Interviewer: One lysine stands out on this target, a positive charge in a site made largely of leucines. Which protein is it, and what is being fitted against it?

Designer: The target is an STAS domain-containing protein from Streptomyces. The binder is a nanobody, a single antibody domain that reaches its target through three loops, CDR1 to CDR3. Here are the two chains, each numbered straight through from its first residue.
Target sequence: MENPTNAGTDQVLETNEPRFCVVPRTDRGISILRLSGDLDLTTVPLLMEAVNAAVHAEGRQRIVFDCTGLAFCDSSGLNFFLQLHKDADRTDGFVLAHVGTSFQGLLDLTGADQALTVTPDVDAALARLGPETI
Starting nanobody: QVQLVESGGGLVQAGGSLRLSCAASGYTSGIFSRGWFRQAPGKEREGVAAMFYIPDLELYADSVKGRFTISRDKGKNTVYLQMDSLKPEDTATYYCAALLIVAGGGLERHWGQGTQVTVSS

Backbone model:
């Protein structure tokens, strides 16, 4: 393994690549936050900022968390979603989409999947959050 | 080395009530959740109720929802399971559990010794 002072590499050693990233978009009036990297005690504030921005900027509070790129989530990350779930006036509902095996294992271990809605993909999440209404 | 000690099990007629208690001691790390599990003979252990500490959130298995209530004494390390309208199918060994937060943000499960609940028809 080499890391020359003068060369960028495709290897993720000694780079400025963020450990956690949120890429927002909107589809049919629902905020979709694509998560990448590690969600833990030090990166939860970034997710909180992204949620706050989505709620204020769009005037909408329904959110899909696209977990396709979420490589790691620990107890602090899970606590964030549980707190968001309990704080019913923060969003109009949210869904976790495309949860990886590691995060699913955490949900199963804790039983949190009984409180948090999980779908296999973003399209299913959007269908779940779409106007149910009448 | 957390210690979980259940009490309150026993024999009760169908339609009756029992209250289980689980005292915790010896913990030195944060508690993520407390819960109750049960295991009937020949069956796998199953979750019955859970209480997350942050936030204060209670969850129940569908088979006990509306009949069982998990609660805690916030000033003490004791959680309770109030079991009302008991049915013969609630007969099982009931286990208290805790999930403790460990270094690196992981979770570690600890079990009590179990207490028998028998519901006669």
């Amino acid at each position: 393994m080499e890391n020359p002072t003068n060369a960028g590499t495709d290897q993720v050693l000694e780079t400025n690549e963020p450990r956690f990233c949120v890429v927002p978009r909107t589809d049919r009036g629902i905020s979709i936050l694509r998560l990448s990297g590690d969600l833990d005690l030090t990166t939860v504030p970034l997710l909180m900022e992204a949620v706050n921005a989505a709620v204020h900027a769009e005037g909408r509070q329904r959110i899909v968390f696209d977990c396709t790129g979420l490589a790691f989530c620990d107890s602090s990350g899970l606590n964030f979603f549980l707190q968001l779930h309990k704080d019913a006036d923060r969003t109009d509902g949210f869904v976790l989409a495309h949860v990886g095996t590691s995060f699913q294992g955490l949900l199963d271990l804790t039983g949190a999947d009984q409180a948090l809605t999980v779908t296999p993909d973003v399209d299913a999440a959007l269908a779940r959050l779409g106007p149910e209404t009448i | 080395q957390v210690q979980l000690v259940e009490s309150g099990g026993g024999l009760v007629q169908a339609g009756g009530s029992l209250r289980l208690s689980c005292a915790a001691s010896g913990y030195t790390s944060g508690i993520f959740s407390r819960g109750w599990f049960r295991q009937a003979p020949g069956k796998e252990r199953e979750g019955v109720a859970a209480m997350f500490y942050i936030p204060d959130l209670e969850l129940y298995a569908d088979s006990v929802k509306g009949r069982f209530t998990i609660s805690r004494d916030k000033g003490k390390n004791t959680v309770y399971l109030q079991m009302d309208s008991l049915k013969p199918e609630d007969t099982a060994t009931y286990y208290c559990a805790a999930l403790l937060i460990v270094a690196g943000g992981g979770l570690e499960r600890h079990w009590g010794q179990g207490t028998q609940v028998t519901v006669s028809s």

Interviewer: So the lysine is the target's K86. What surrounds it, and how does the starting nanobody sit there?

Designer: The target offers leucines L78, L82, L106 and L109, with polar neighbors such as S75, N79, Q83 and T110. The nanobody covers them mostly with greasy side chains from CDR2 and CDR3, plus F32 in CDR1. The structures and the outcomes alike come from computation, and no experiment has yet tested any of these effects.

Interviewer: Start in CDR3 with L107I, two side chains of equal size but different branching.

Designer: It is predicted to be harmful, by a large margin. In the working design, which for now is the starting one, L107 nestles against the target's S75, L106 and L109. With isoleucine the model finds no placement it trusts. Probably the branching next to the backbone fits this spot poorly. L107 stays.

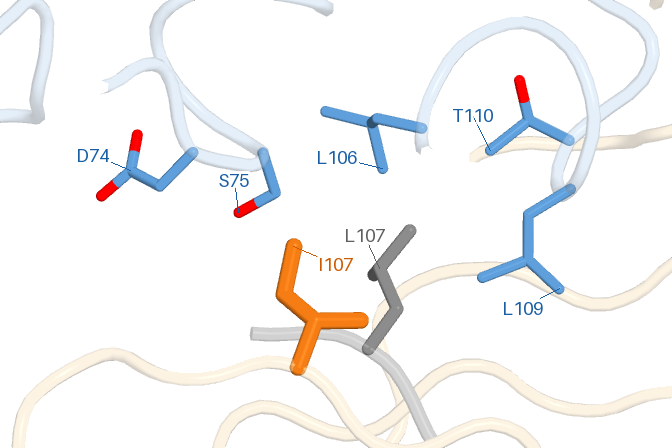
L107I, with the old side chain in gray, the new one in orange and the target's D74, S75, L106, L109 and T110 in blue. Dashes in these pictures mark polar contacts in a single prediction; some don't hold up in repeat predictions, and the text doesn't count them.

Interviewer: Next is a pair in CDR2, F52Y with L57K. One adds a hydroxyl, the other a positive charge.

Designer: Predicted affinity decreases greatly. F52 had been lying against the target's L82, T110 and A112, and L57 against H85. Neither new contact can be read with confidence. A lysine near H85 and K86 may meet unwelcome positive charge, but the pair can't be split, so neither substitution takes the blame alone. Both are dropped.

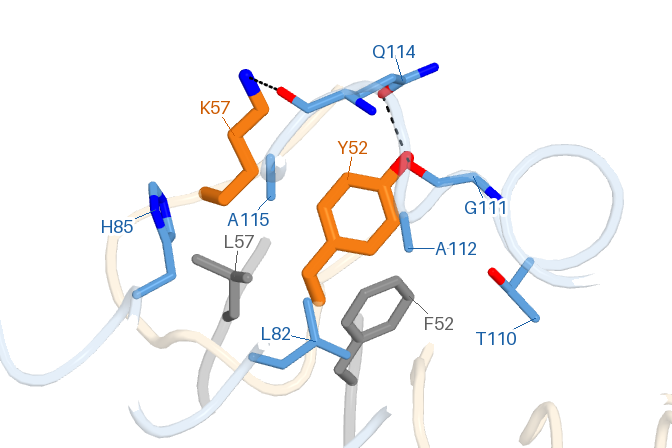
F52Y and L57K, shown with the target's L82, H85, T110, G111, A112, Q114 and A115.

Interviewer: Then two in CDR3, L99F and G105N. The first enlarges a greasy side chain, and the second gives a glycine a polar one.

Designer: The calculation strongly disfavors this design. L99 had rested on the target's L109 and T110, while the backbone of G105 hydrogen-bonded with S75. The model is no longer sure where either residue goes. Added bulk at both places is a plausible cause, though their shares are unknown. The working design is unchanged.

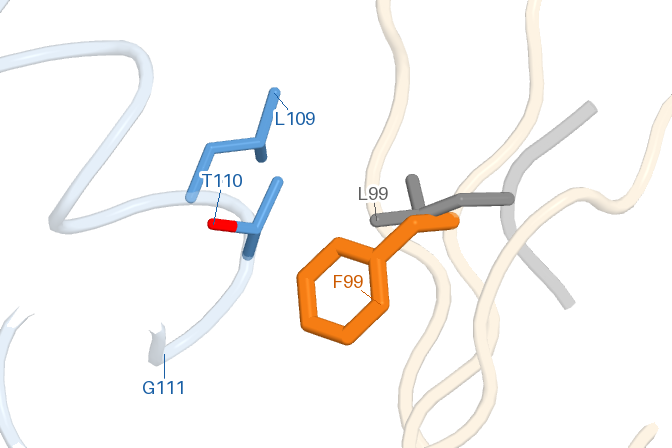
L99F, beside the target's L109, T110 and G111.

Interviewer: What about F52G alone, which strips position 52 of its side chain?

Designer: The modelled interaction gets much weaker. F52's contacts with the target's L82, T110 and A112 depend on its ring, and glycine has nothing to put in its place. The likely reason is simply that lost greasy surface. F52 is kept.

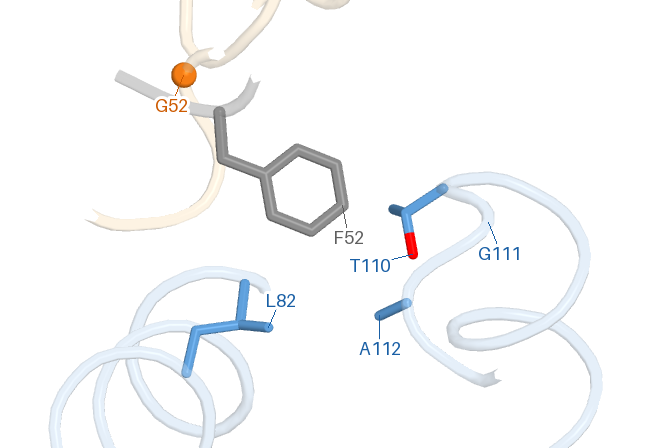
F52G, laid onto the earlier design's pose, with the target's L82, T110, G111 and A112.

Interviewer: R109G also removes a side chain, this time a long charged one in CDR3.

Designer: The predicted effect is negative, though not among the most severe. The side chain of the nanobody's R109 hydrogen-bonds to the backbone of the target's L109, and glycine can't do that. Elsewhere, I54 gains a backbone hydrogen bond to N79 and L57 reaches L82, which apparently doesn't make up the loss. The arginine stays.

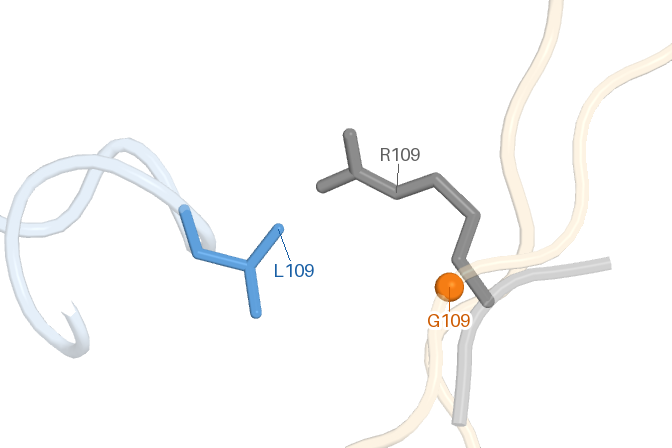
R109G, beside the target's L109.

Interviewer: G105S is about as small as a side-chain addition gets while bringing in a hydroxyl.

Designer: Small or not, it is predicted to be very harmful. G105 meets the target's S75 through backbone hydrogen bonds, and with serine there the model loses confidence in the arrangement. My inference is that the backbones sit too close to leave room for a side chain. G105 remains.

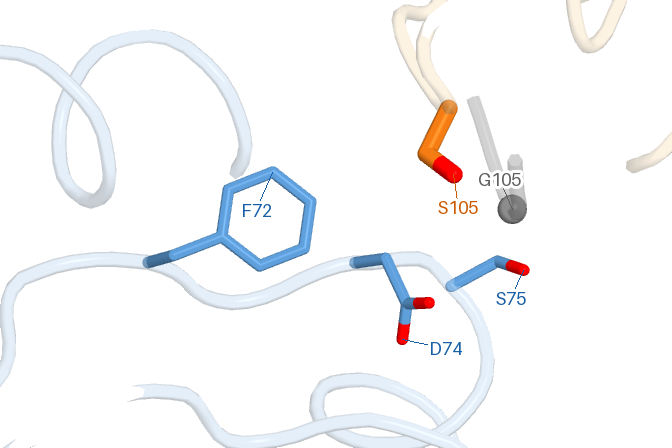
G105S, with the target's F72, D74 and S75.

Interviewer: Now F52M together with G105A: a flexible greasy chain for a ring, and a single methyl group on the glycine.

Designer: Predicted affinity falls steeply. The ring's contacts with L82, T110 and A112 and the glycine's backbone bonds to S75 both give way to uncertain placements. Methionine is greasy but not aromatic, so a flat ring may be what position 52 needs; the alanine could equally be at fault. Neither is carried forward.

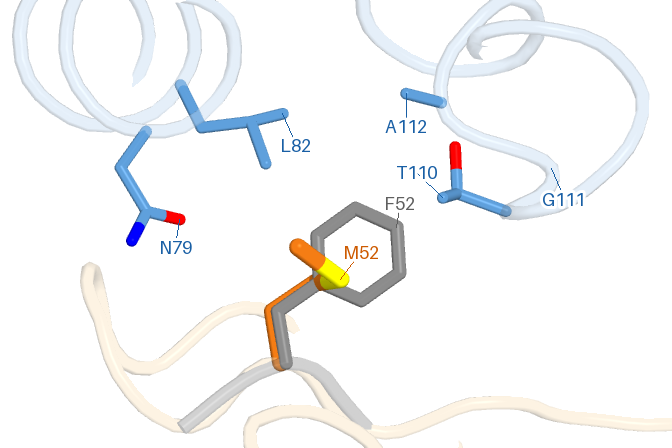
F52M, laid onto the earlier design's pose, with the target's N79, L82, T110, G111 and A112.

Interviewer: D56Y, in CDR2, brings us back to the lysine. It trades a negative charge for a large ring.

Designer: This one is strongly disfavored by the calculation. D56 hydrogen-bonds to the target's K86 through its own backbone, and that contact can't be placed reliably once tyrosine is in. Losing a negative charge near a lysine may contribute. The aspartate is retained.

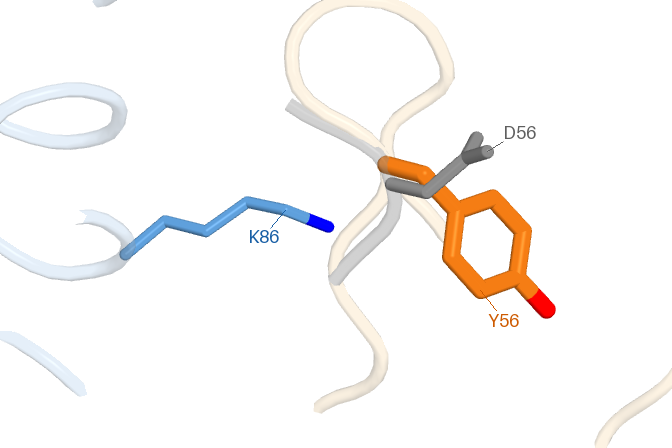
D56Y, beside the target's K86.

Interviewer: Return to position 109 with R109M, which keeps some length but drops the charge.

Designer: The modelled interaction gets far weaker, a bigger drop than with glycine. Methionine's side chain is a poor hydrogen-bonding partner, so it probably can't replace arginine's bond to the backbone of the target's L109. Why it should fare worse than glycine, the contacts don't say. R109 holds its place.

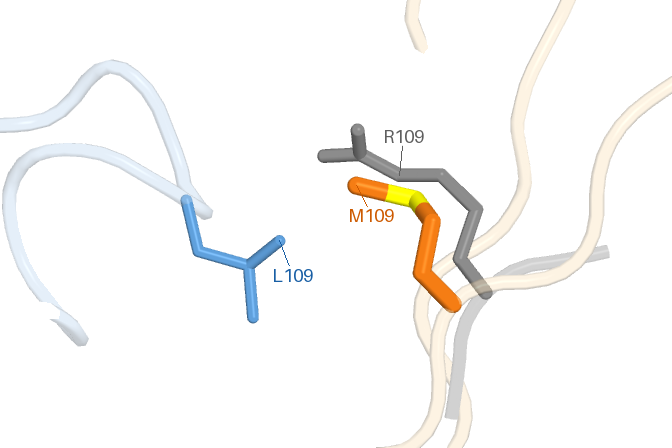
R109M, beside the target's L109.

Interviewer: Two conservative changes next: I54L in CDR2 and I101L in CDR3.

Designer: Together they are predicted to be harmful, to a moderate degree. I54 had leaned on the target's Q83; L54 instead makes a backbone hydrogen bond to N79. I101 had only a marginal contact with S75, and L101 has none that lasts. L57 even picks up L82. These contacts don't clearly explain the decline, and the working design stands.

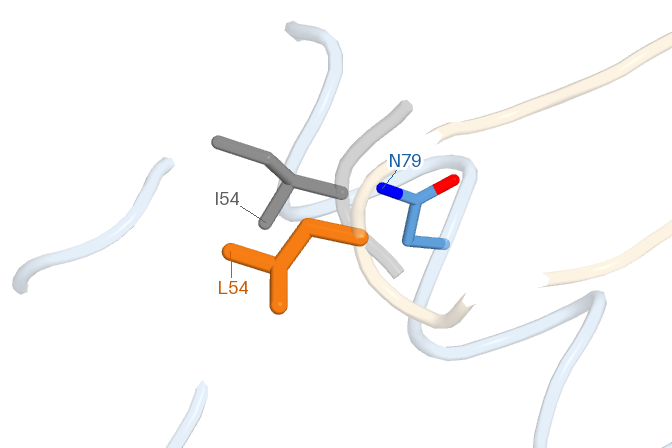
I54L, with the old binder laid onto the new pose and the target's N79 drawn.

Interviewer: F52Y comes round again, now with L99F.

Designer: The predicted effect is strongly negative. Both residues touch the target's T110, F52 along with L82 and A112, L99 along with L109, and the model can't settle either replacement. A hydroxyl in a mostly greasy spot and a bulkier ring beside it are both suspects, and this pair doesn't separate them. Neither is adopted.

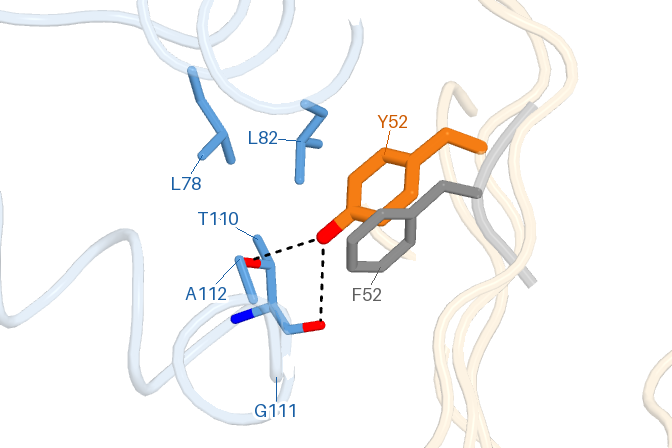
F52Y, with the target's L78, L82, T110, G111 and A112.

Interviewer: And L99R with L107A, a charge in one place and a trimmed side chain in the other?

Designer: Predicted affinity drops sharply. The two leucines had covered S75, L106, L109 and T110 on the target between them, and no dependable contact replaces theirs. Charge at 99 and lost bulk at 107 would each be expected to hurt among leucines, but the split is unknown. Both leucines stay.

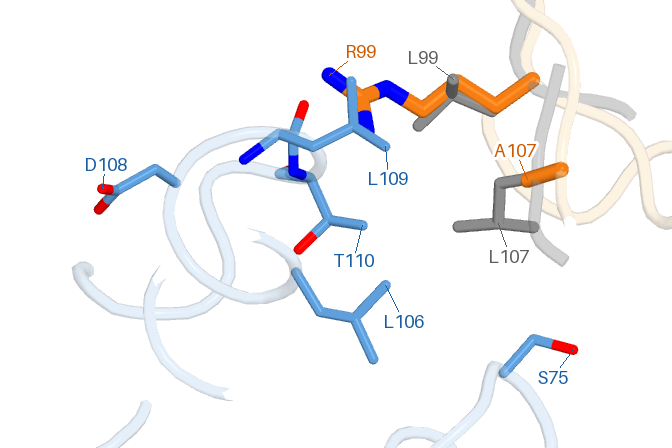
L99R and L107A, laid onto the earlier design's pose, with the target's S75, L106, D108, L109 and T110.

Interviewer: E58P is in CDR2, and it swaps a charged residue for a rigid one.

Designer: It is predicted to be helpful, a clear gain. Yet position 58 has no lasting contact with the target before or after, so the contacts don't explain it. Proline does stiffen a loop, which is only a possibility here. The working design now carries P58.

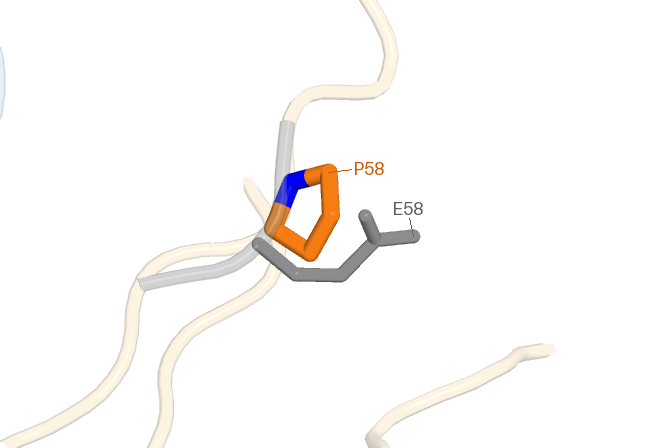
E58P, where no target residue is close enough to be drawn.

Interviewer: With P58 in place, take I54E and P55V, neighbors in CDR2.

Designer: The calculation favors the pair, again clearly. I54 had only grazed the target's N79, L82 and Q83, whereas the side chain of E54 hydrogen-bonds with N79 and rests against it. V55 still covers L82 and Q83 and keeps its backbone bond to K86, though it gives up P55's packing on that lysine. A polar partner for N79 is a likely help, but the pair shares the credit. Both join the working design.

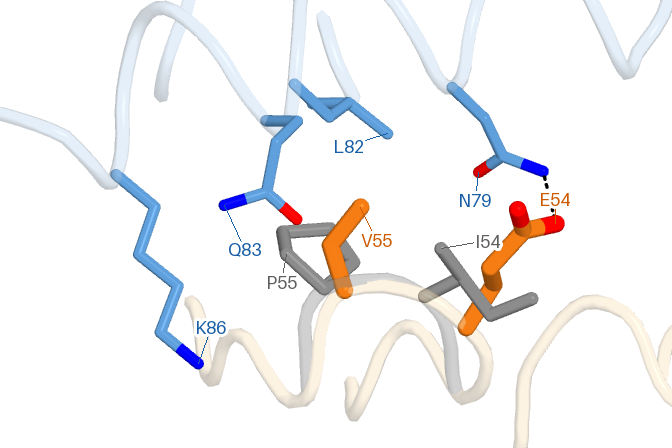
I54E and P55V, with the target's N79, L82, Q83 and K86.

Interviewer: From that new base, D56P and L57V alter the next two residues along.

Designer: The modelled interaction becomes much weaker. P56 packs on the target's K86 but loses the backbone hydrogen bond. L57 had spanned L82, H85 and K86; the shorter V57 touches only K86. V55 also loses its backbone bond to K86. More packing on the lysine apparently doesn't repay those bonds, though the two changes can't be told apart. Neither is kept.

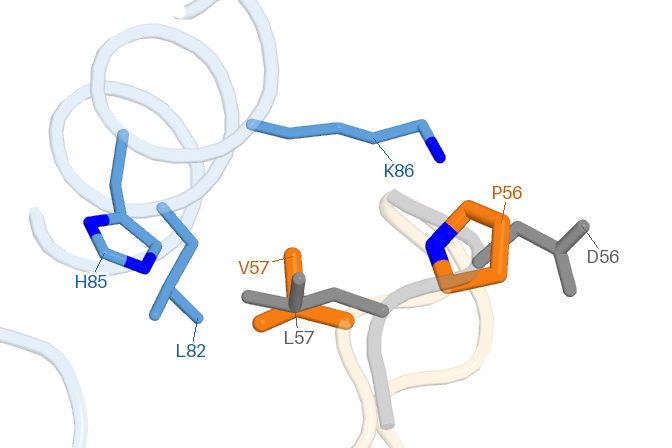
D56P and L57V, with the target's L82, H85 and K86.

Interviewer: G105E and R109K are both in CDR3, one adding a charge and the other conserving one.

Designer: Predicted affinity decreases, by a moderate amount. E105 has no stable contact with the target, so the backbone bonds to S75 are gone, and L107 no longer packs on S75. K109 still hydrogen-bonds to the backbone of L109 and packs on it too. That makes the glutamate the likelier culprit, without proving it. The working design stays put.

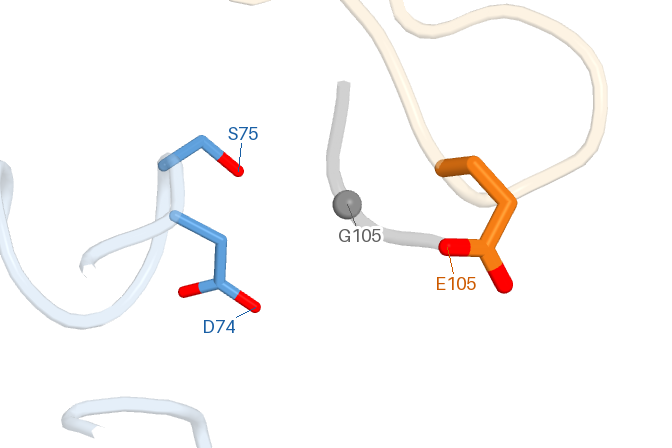
G105E, beside the target's D74 and S75.

Interviewer: Is E54Y, a ring in place of the new glutamate, any different?

Designer: It is predicted to be harmful, moderately so. Y54 still packs on the target's N79, but the hydrogen bond that E54 made has gone. Contact alone seems worth less here than contact plus that bond. E54 remains.

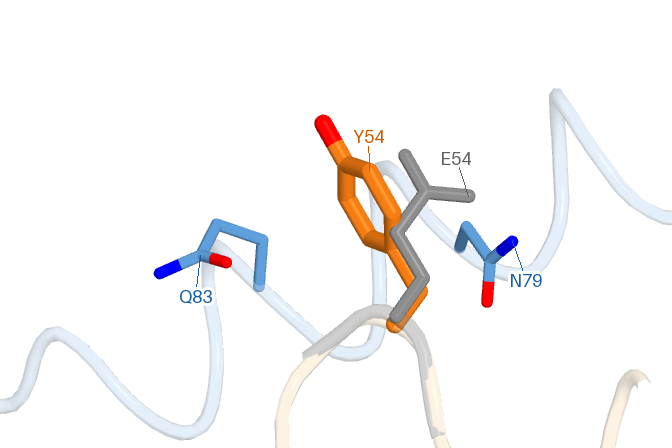
E54Y, with the target's N79 and Q83.

Interviewer: And E108Y, in CDR3?

Designer: The predicted effect is negative, again moderate. Neither side chain keeps a steady contact with the target, so the interface offers no explanation. E108 is retained.

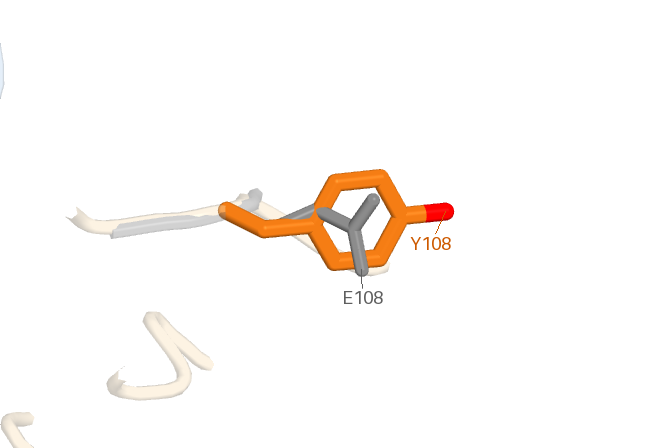
E108Y, where no target residue is close enough to be drawn.

Interviewer: Where does that leave the working design?

Designer: The best design overall is the start plus I54E, P55V and E58P. Its predicted affinity is far better than the starting nanobody's, and its modelled interface is confident.
Final nanobody: QVQLVESGGGLVQAGGSLRLSCAASGYTSGIFSRGWFRQAPGKEREGVAAMFYEVDLPLYADSVKGRFTISRDKGKNTVYLQMDSLKPEDTATYYCAALLIVAGGGLERHWGQGTQVTVSS

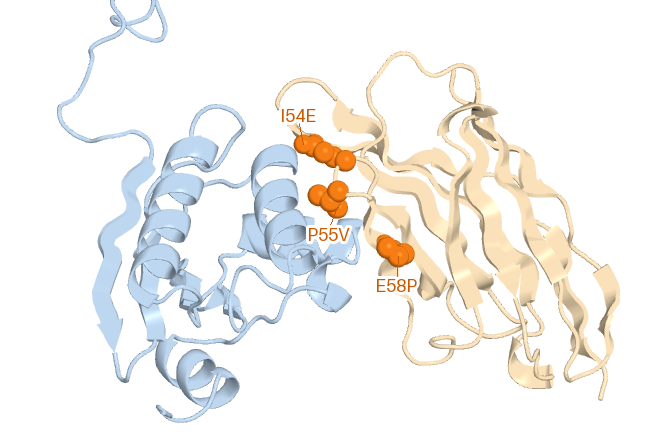
The whole final complex, target in pale blue and nanobody in pale orange, with the side chains changed from the start as orange spheres.

Interviewer: What, then, does this target want from a binder?

Designer: The predictions favor a greasy core: F52 over L82, T110 and A112, and L107 over S75, L106 and L109. Glycine fails at 52 and isoleucine at 107, each on its own. Leucine also looks best at 99 and 57, but their replacements were only tried in pairs, so that advice is softer.

Interviewer: And the polar positions?

Designer: Keep glycine at 105, where the backbone meets S75; serine alone is predicted to hurt badly, and no design with a larger residue there does well. At 109, favor a side chain that can hydrogen-bond to the backbone of L109. Arginine is the safe choice, and lysine keeps the bond but was never tried by itself. At 54, glutamate suits N79 better than tyrosine does.

Interviewer: What about the lysine we began with?

Designer: K86 is held by backbone hydrogen bonds from positions 55 and 56. Keep D56, and be wary of changes that disturb that stretch, even ones that add packing on the lysine. Positions 58 and 108 are a caution of another kind: they matter in the predictions without steadily touching the target, so a contact list alone won't reveal every position worth attention.